Nanobody side-chain swaps against a PaaI family thioesterase

The target is a PaaI family thioesterase from Bacillota: MEISRELFDRLVDLRRTTNRFMIEAGIEITEAEEGTATTKLVTSEQKHQNPQGVVQGGVLMTMADAAMATALVSFNDAVATVDMNYHFLGAVHSGDTVICRATIIKAGRKVVVTEAMLYVEERLIGRATATFLRSGRKMIEE

The starting nanobody, numbered sequentially rather than by an antibody scheme, is: QVQLVESGGGLVQVGGSLRLSCVVSGSSFEYYTIGWYRQAPGKRREMVADITPSGYTRYAGSVKGRFTISRDNAKKTSYLQMNNVKPEDTGVYYCRLFGARTYWGQGTQVTVSS

A model of the two together, with the target as the first chain:
């Protein structure tokens, strides 16, 4: 890892504390390492249920986007999501805890490709890929 | 309930080759990232390689080009092919299953002799 551990931890904390949408949804970044990250969501009727009585798909996509974007914080680079493909593979019901594991699968100077897998207990309920564009602007200036 | 069992460790001469195996039981192996880590005496456990469910691989810089990780989902097994081994490759090698929970194997010793 090219950056210090202290800077890395600050970058992760920046993501935990400033993404208002993630925070409001109850999505937590629970682990981060160089090239990987984990988000967690405990689902509830009050916050996440759709009109059909199951967990809203958009929130699952949000926690995947958050995990995949966090996986690349070691670049210290503001990023934008270019695209995301998400497959809904299993139902999620209110009260389920969803774990999302994200990994960088290819990193270039401008473009980073990532993958994420989502689980309830041992059951795969979703998977995603995303492409991010690195802006060249540091998230944290030293 | 989830068990990871490494095998294939042992003594190998500098420049030689060795193949490690990790057999996983009690899980949906095919949906989890599996990796290999190693720990030399007096050092921290370090990542060596991992492979995602989609088959994408990552390697530590110190082993890139010499080691190859693979997986066989039908056998619920990951392999680490270690070629052109060096003295610094000596250590206990652990497999790690990274999914809904993180699981570790008990480790297998690799010793590189000159």

Every structure described here, and every gain, loss or lack of change in binding, is a computational estimate rather than a measurement.

What does T102→I in the binder's CDR3 do? It is predicted to strengthen binding. Threonine only grazes the target's R101, whereas isoleucine rests against it, probably because a larger nonpolar group suits the hydrocarbon stretch of an arginine. The binder's R58 and F98 also gain contact with the target's G35 and T36, respectively, while its A100 leaves the target's E121. This mutant becomes the baseline, the best design so far, on which further swaps are made.

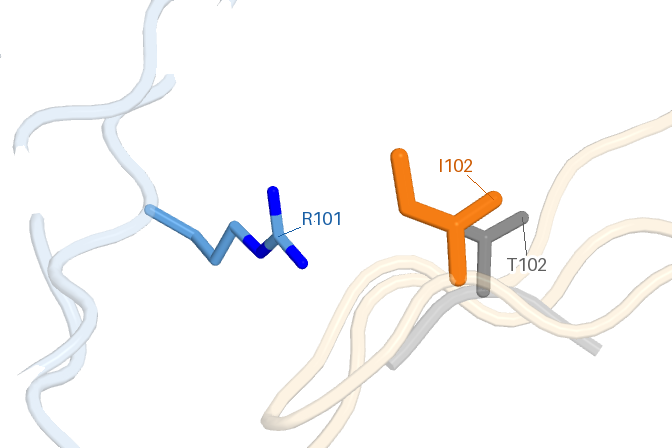
T102→I beside the target's R101, with the old side chain gray, the new one orange and target residues blue. Dashes in these pictures mark polar contacts in a single prediction; the description keeps to bonds found in a majority of the models.

How does a mutant with Y31→M in CDR1 and G99→D in CDR3 fare? The pair is predicted to diminish binding sharply. In the baseline, the binder's Y31 touches the target's L124 and hydrogen-bonds through its backbone to the target's Y119, while the G99 backbone bonds to the target's R101. The mutant cannot be placed reliably on the target, and neither swap can be blamed alone. Both are dropped.

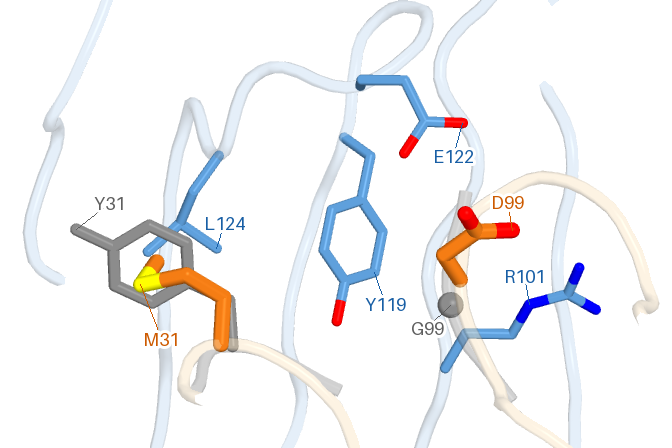
Y31→M and G99→D overlaid on the baseline pose, with the target's R101, Y119, E122 and L124.

What follows from S54→Y in CDR2? Binding is predicted to weaken greatly. The baseline serine hydrogen-bonds to the target's E115 and R127, both on strands, and the mutant has no dependable bound structure. Tyrosine also has a hydroxyl, but carries it beyond a bulky ring that probably cannot fit where serine does. S54 stays.

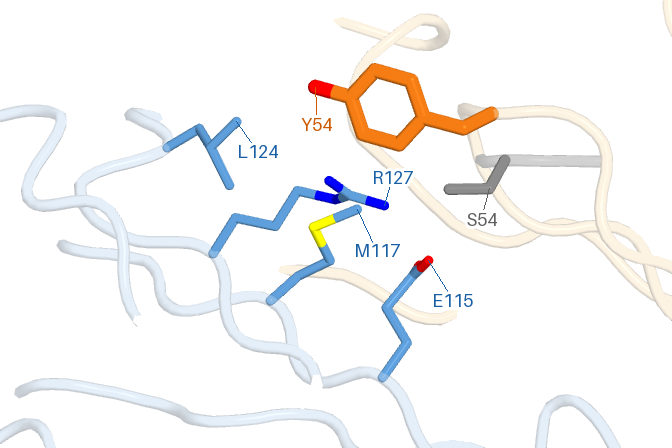
S54→Y with the target's E115, M117, L124 and R127.

What happens when Y56→H in CDR2 accompanies F98→W in CDR3? Together they are predicted to boost binding greatly. Histidine lies against the target's I105, as tyrosine did. Tryptophan keeps phenylalanine's contacts with the target's T36 and R101 and adds a hydrogen bond to its E31, which a ring NH makes possible. That bond is an appealing explanation, although neither swap is tested alone.

Elsewhere, the binder's T52 and A100 gain contact with the target's E115 and E121, respectively. The binder's Y37 and S54 lose their respective hydrogen bonds to the target's E33 and R127, and its R58 leaves the target's G35. Both swaps enter the baseline.

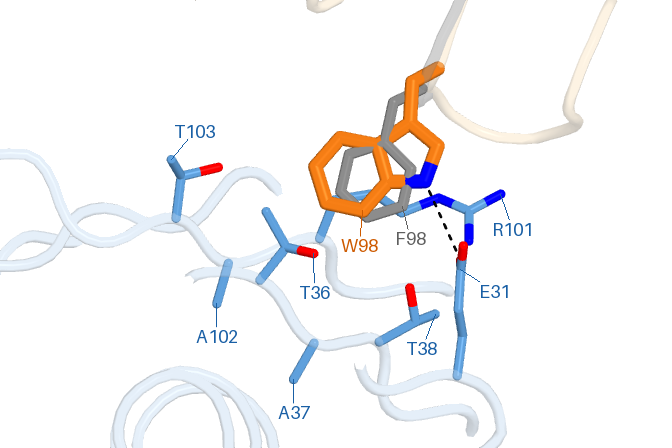
F98→W with target residues including E31, T36, R101 and T103.

How do Y31→F, W98→I and G99→V act together? This mutant is predicted to weaken binding severely, and its position on the target is uncertain. Isoleucine lacks the ring and NH with which the binder's W98 meets the target's T36, R101 and E31. Valine may crowd the backbone bond from position 99 to the target's R101, while phenylalanine removes only a hydroxyl at position 31. Their separate effects are unknown, and none is kept.

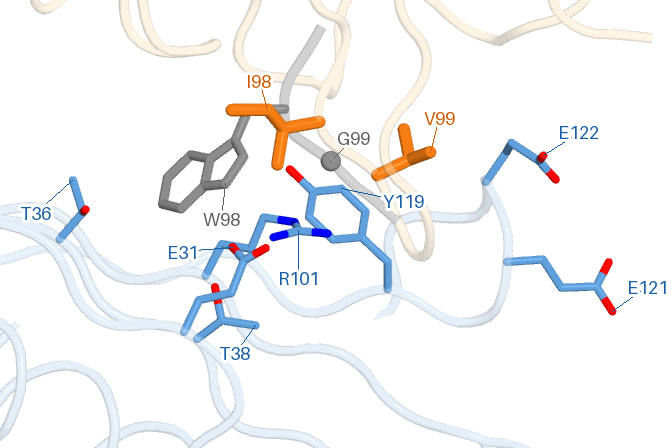
W98→I and G99→V with target residues including E31, T36, R101 and Y119.

What about the CDR3 swaps G99→S and A100→N? They are predicted to diminish binding. Serine preserves the backbone bond to the target's R101. Asparagine gives up alanine's contacts with the target's Y119 and E122, keeps E121 and reaches I99. Its backbone bonds to the target's R101, and it also bonds to the backbone of the target's E121. Meanwhile, the binder's T52 loses its hold on the target's E115. The new bonds apparently do not repay these losses, and the baseline stands.

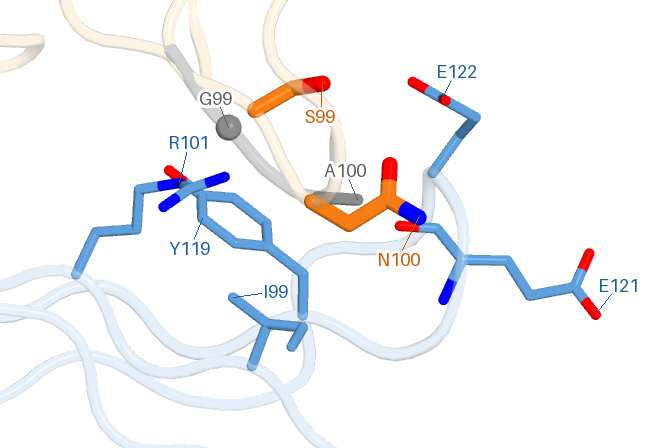
G99→S and A100→N with the target's I99, R101, Y119, E121 and E122.

What is the effect of R101→W with I102→K in the binder's CDR3? Predicted binding weakens drastically, and no trustworthy complex emerges. Both original residues only brush the target's R101, with I102 also skimming its E31, so lost contacts explain little. Lysine might be repelled by the target's arginine, or tryptophan might be too bulky. Neither is carried forward.

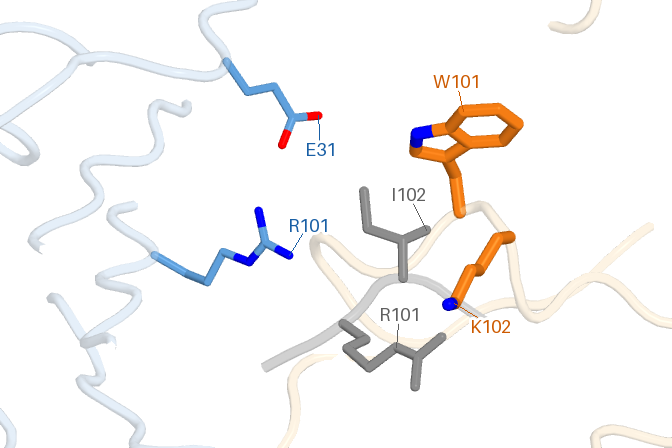
The binder's R101→W and I102→K overlaid on the baseline pose, with the target's E31 and R101.

And if I102→K is paired with Y32→I in CDR1? This mutant is also predicted to diminish binding sharply. The binder's Y32 lies against the target's Y119 and hydrogen-bonds to both the side chain and backbone of its loop residue E122. Isoleucine has no hydroxyl for such bonds, and the mutant cannot be confidently positioned. The lysine shared with the previous mutant could equally be responsible, so the cause stays open. The baseline is unchanged.

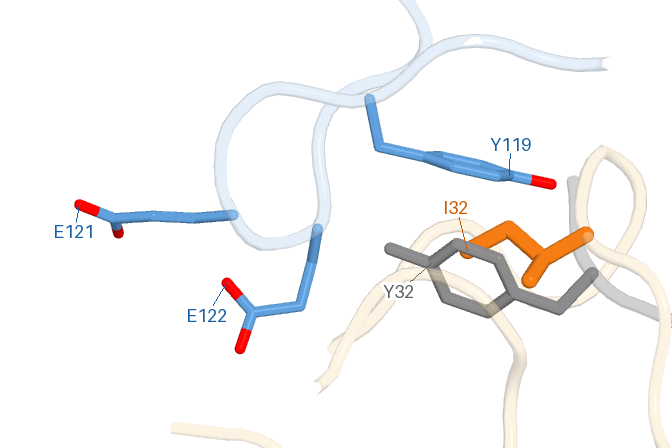
Y32→I with the target's Y119, E121 and E122.

How does the binder respond to S27→T, S54→E and Y103→S, one in each CDR? The combination is predicted to weaken binding greatly, leaving no reliable bound arrangement. S27 has no steady contact with the target, but S54 hydrogen-bonds to the target's E115 and Y103 to its E122. Glutamate at 54 would face a like charge, and serine at 103 is probably too short to reach its partner. The mutant is set aside.

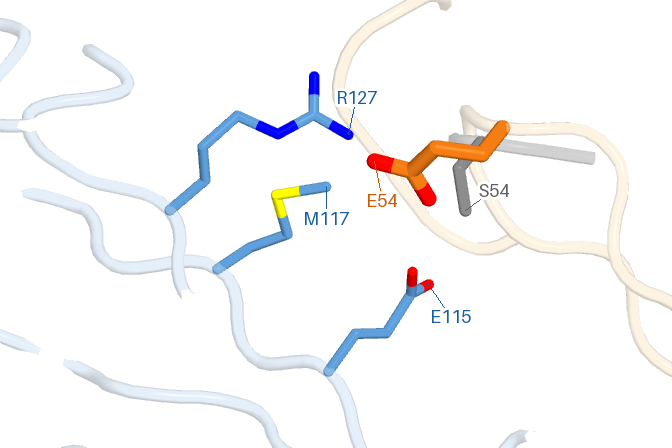
S54→E overlaid on the baseline pose, with the target's E115, M117 and R127.

What does S27→T do by itself? It is predicted to leave binding about the same. Threonine gains a hydrogen bond to the target's E122, while the binder's A100 loses contact with that residue, perhaps an even trade. This suggests that the previous mutant's large predicted loss comes from position 54, position 103 or both. The baseline keeps S27.

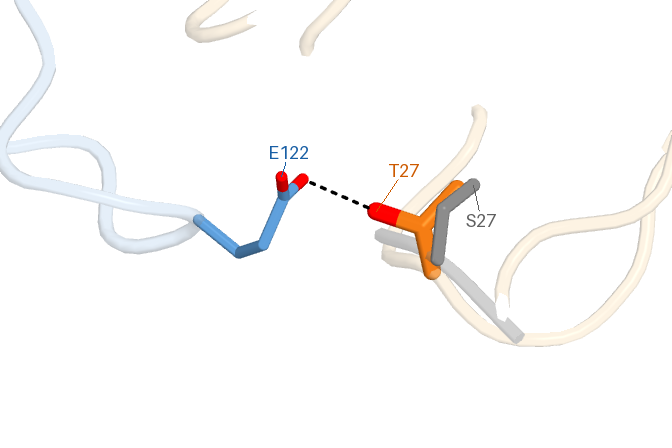
S27→T beside the target's E122.

How does R58→Q in CDR2 turn out? The swap is predicted to diminish binding. Arginine hydrogen-bonds to the backbone of the target's loop residue E34 and lies along its T103. The shorter, neutral glutamine bonds to the backbone of the target's I104 instead, and the binder's T52 sits less snugly against the target's E115. Arginine's reach and charge seem better suited to this acidic loop, and R58 remains.

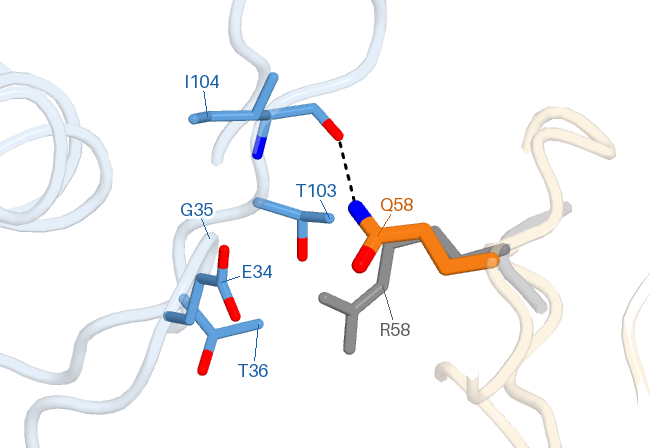
R58→Q with the target's E34, G35, T36, T103 and I104.

What comes of combining Y31→M, G99→Q and A100→D? Binding is predicted to weaken severely, with no credible placement on the target. The swaps alter the residues whose backbones bond to the target's Y119 and R101, and put a negative charge where alanine touches the target's Y119, E121 and E122. Repulsion from those glutamates is plausible, as is crowding at position 99, but the causes cannot be separated. All are discarded.

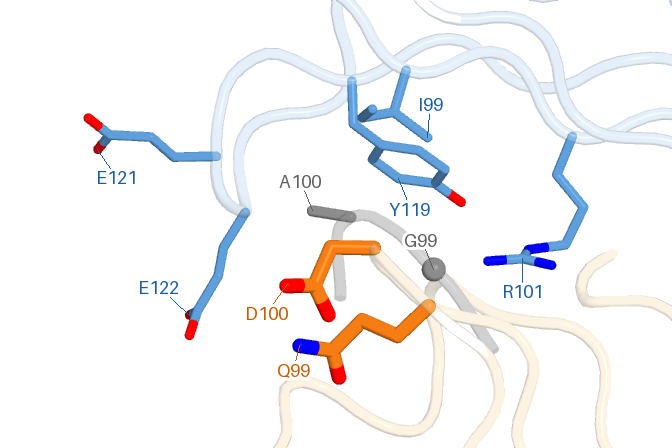
G99→Q and A100→D with the target's I99, R101, Y119, E121 and E122.

What does R101→N in the binder's CDR3 bring? It is predicted to boost binding. The binder's arginine makes only glancing contact with the target's own R101, whereas asparagine hydrogen-bonds to the target's E122, and the binder's I102 settles against the target's R101. A new bond and less like-charge repulsion could both contribute. There are costs: the binder's Y32 loses contact with the target's Y119 and its bond to the E122 backbone, and the binder's T52 is less snug against the target's E115. N101 joins the baseline.

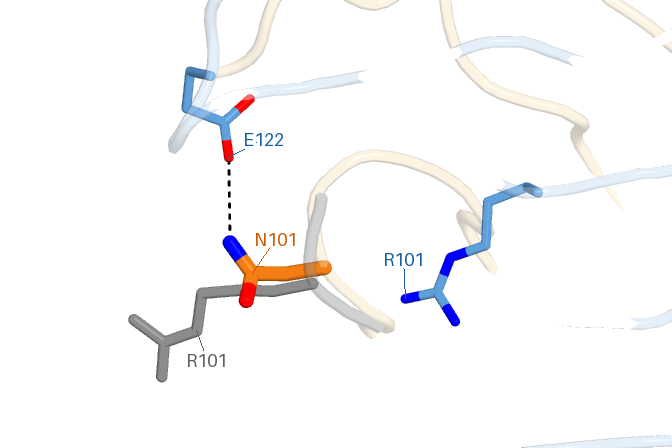
The binder's R101→N with the target's R101 and E122.

What happens with Y103→R in CDR3? This swap is predicted to diminish binding drastically. Tyrosine hydrogen-bonds to the target's E122, and although arginine could in principle form a salt bridge there, the mutant yields no dependable complex. The rigid ring may be needed to position the hydroxyl or support the loop, which opposite charge alone would not achieve. Y103 is retained.

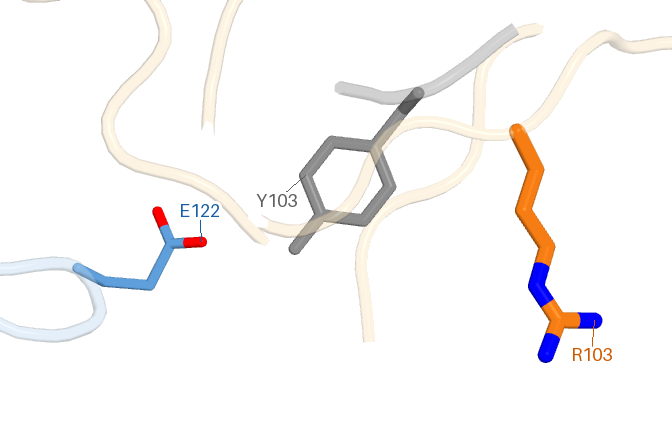
Y103→R overlaid on the baseline pose, with the target's E122.

How does a mutant with S28→V and Y31→D in CDR1 and S54→T in CDR2 compare? It is predicted to strengthen binding. Valine, like serine before it, only skims the target's E122. Aspartate keeps the backbone bond to the target's Y119 and the contact with its L124, so neither requires an aromatic ring. Threonine preserves the hydrogen bond to the target's E115 and also nestles against it, presumably through the added methyl group. That is the clearest contact change, but no swap is isolated. This mutant becomes the baseline.

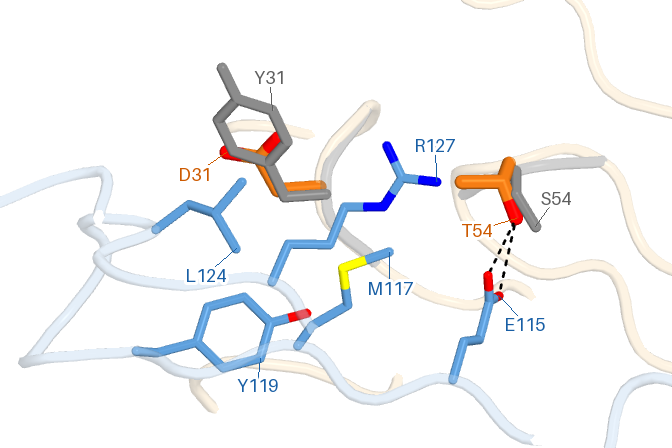
Y31→D and S54→T with the target's E115, M117, Y119, L124 and R127.

What is the result of T52→H in CDR2? Binding is predicted to weaken. Threonine touches the target's T103 and E115 and hydrogen-bonds to the latter, while histidine keeps only the T103 contact. Its larger ring probably cannot present a donor where the small hydroxyl does. T52 stays.

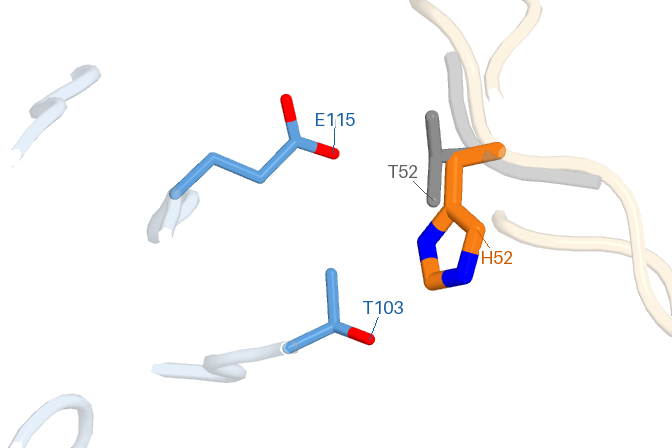
T52→H with the target's T103 and E115.

What does Y32→P in CDR1 do? It is predicted to diminish binding. Tyrosine rests against the target's E122 and hydrogen-bonds to it, whereas proline merely brushes the target's Y119. Losing tyrosine's reach and hydroxyl is the likely cause, and proline may also constrain the loop. The baseline keeps Y32.

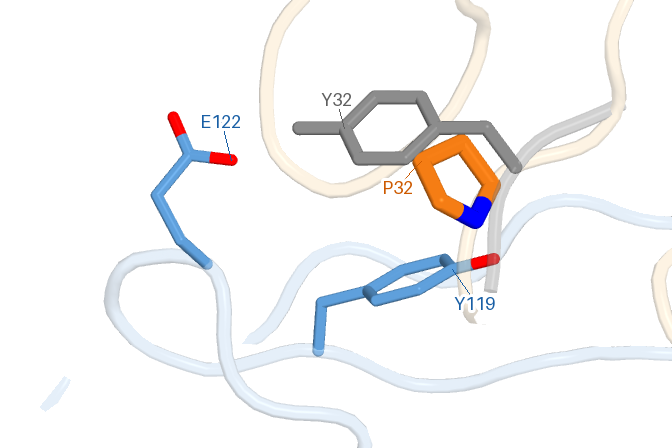
Y32→P with the target's Y119 and E122.

How does A100→L in CDR3 fare? It is predicted to weaken binding greatly. Leucine retains alanine's contacts with the target's Y119 and E122, adds I99 and E121, and bonds through its backbone to the target's R101. However, the binder's Y103 loses its hydrogen bond to the target's E122. The extra bulk may push the loop out of its preferred fit despite the broader contact. A100 remains.

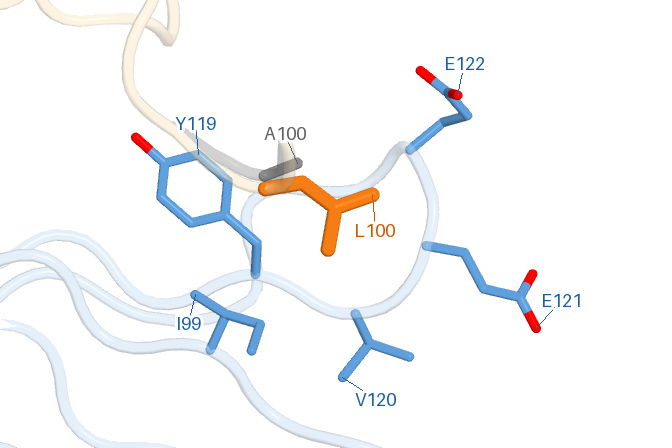
A100→L with the target's I99, Y119, V120, E121 and E122.

The best design overall carries S28→V, Y31→D, S54→T, Y56→H, F98→W, R101→N and T102→I. It is predicted to bind far more strongly than the starting nanobody, with a confidently modelled interface, although its framework residue R44 lies near a like charge, the target's R5.

Its sequence is: QVQLVESGGGLVQVGGSLRLSCVVSGSVFEDYTIGWYRQAPGKRREMVADITPTGHTRYAGSVKGRFTISRDNAKKTSYLQMNNVKPEDTGVYYCRLWGANIYWGQGTQVTVSS

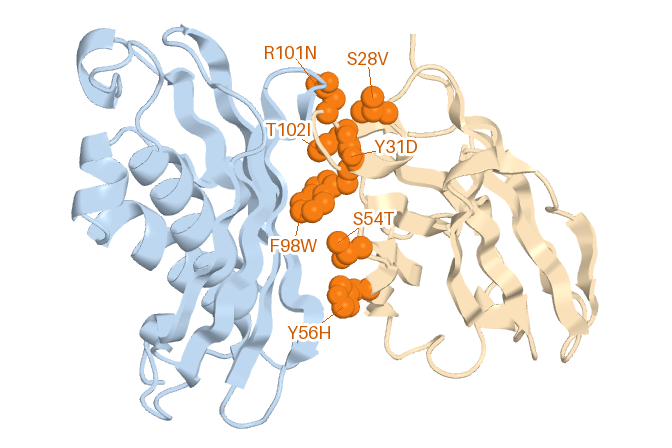
The whole final complex, with the target pale blue, the binder pale orange and side chains that differ from the start as orange spheres.

What does this target want from a binder? The predictions favor neutral, well-placed hydrogen-bond donors for its glutamates: the binder's Y32, N101 and Y103 for E122, the small hydroxyls of T52 and T54 for E115, and W98 for E31. Around the target's R101, they favor the binder's W98 ring, nonpolar I102 and the backbone of G99, with a small alanine at 100. The binder's R58 supplies the reach to the target's E34 backbone. Its D31, P53 and H56 cover the target's L124, M117 and I105, respectively, with D31 also bonding to the target's Y119 through its backbone.

The predictions disfavor bulky side chains at binder positions 52, 54 and 100, glutamine at 58, and loss of the tyrosines at 32 and 103. Replacing G99, or placing lysine at 102 or acids at 54 and 100, also looks risky, though those swaps appear only in combinations. Added contacts tend to help predicted binding when the existing hydrogen bonds to the target's glutamate side chains survive.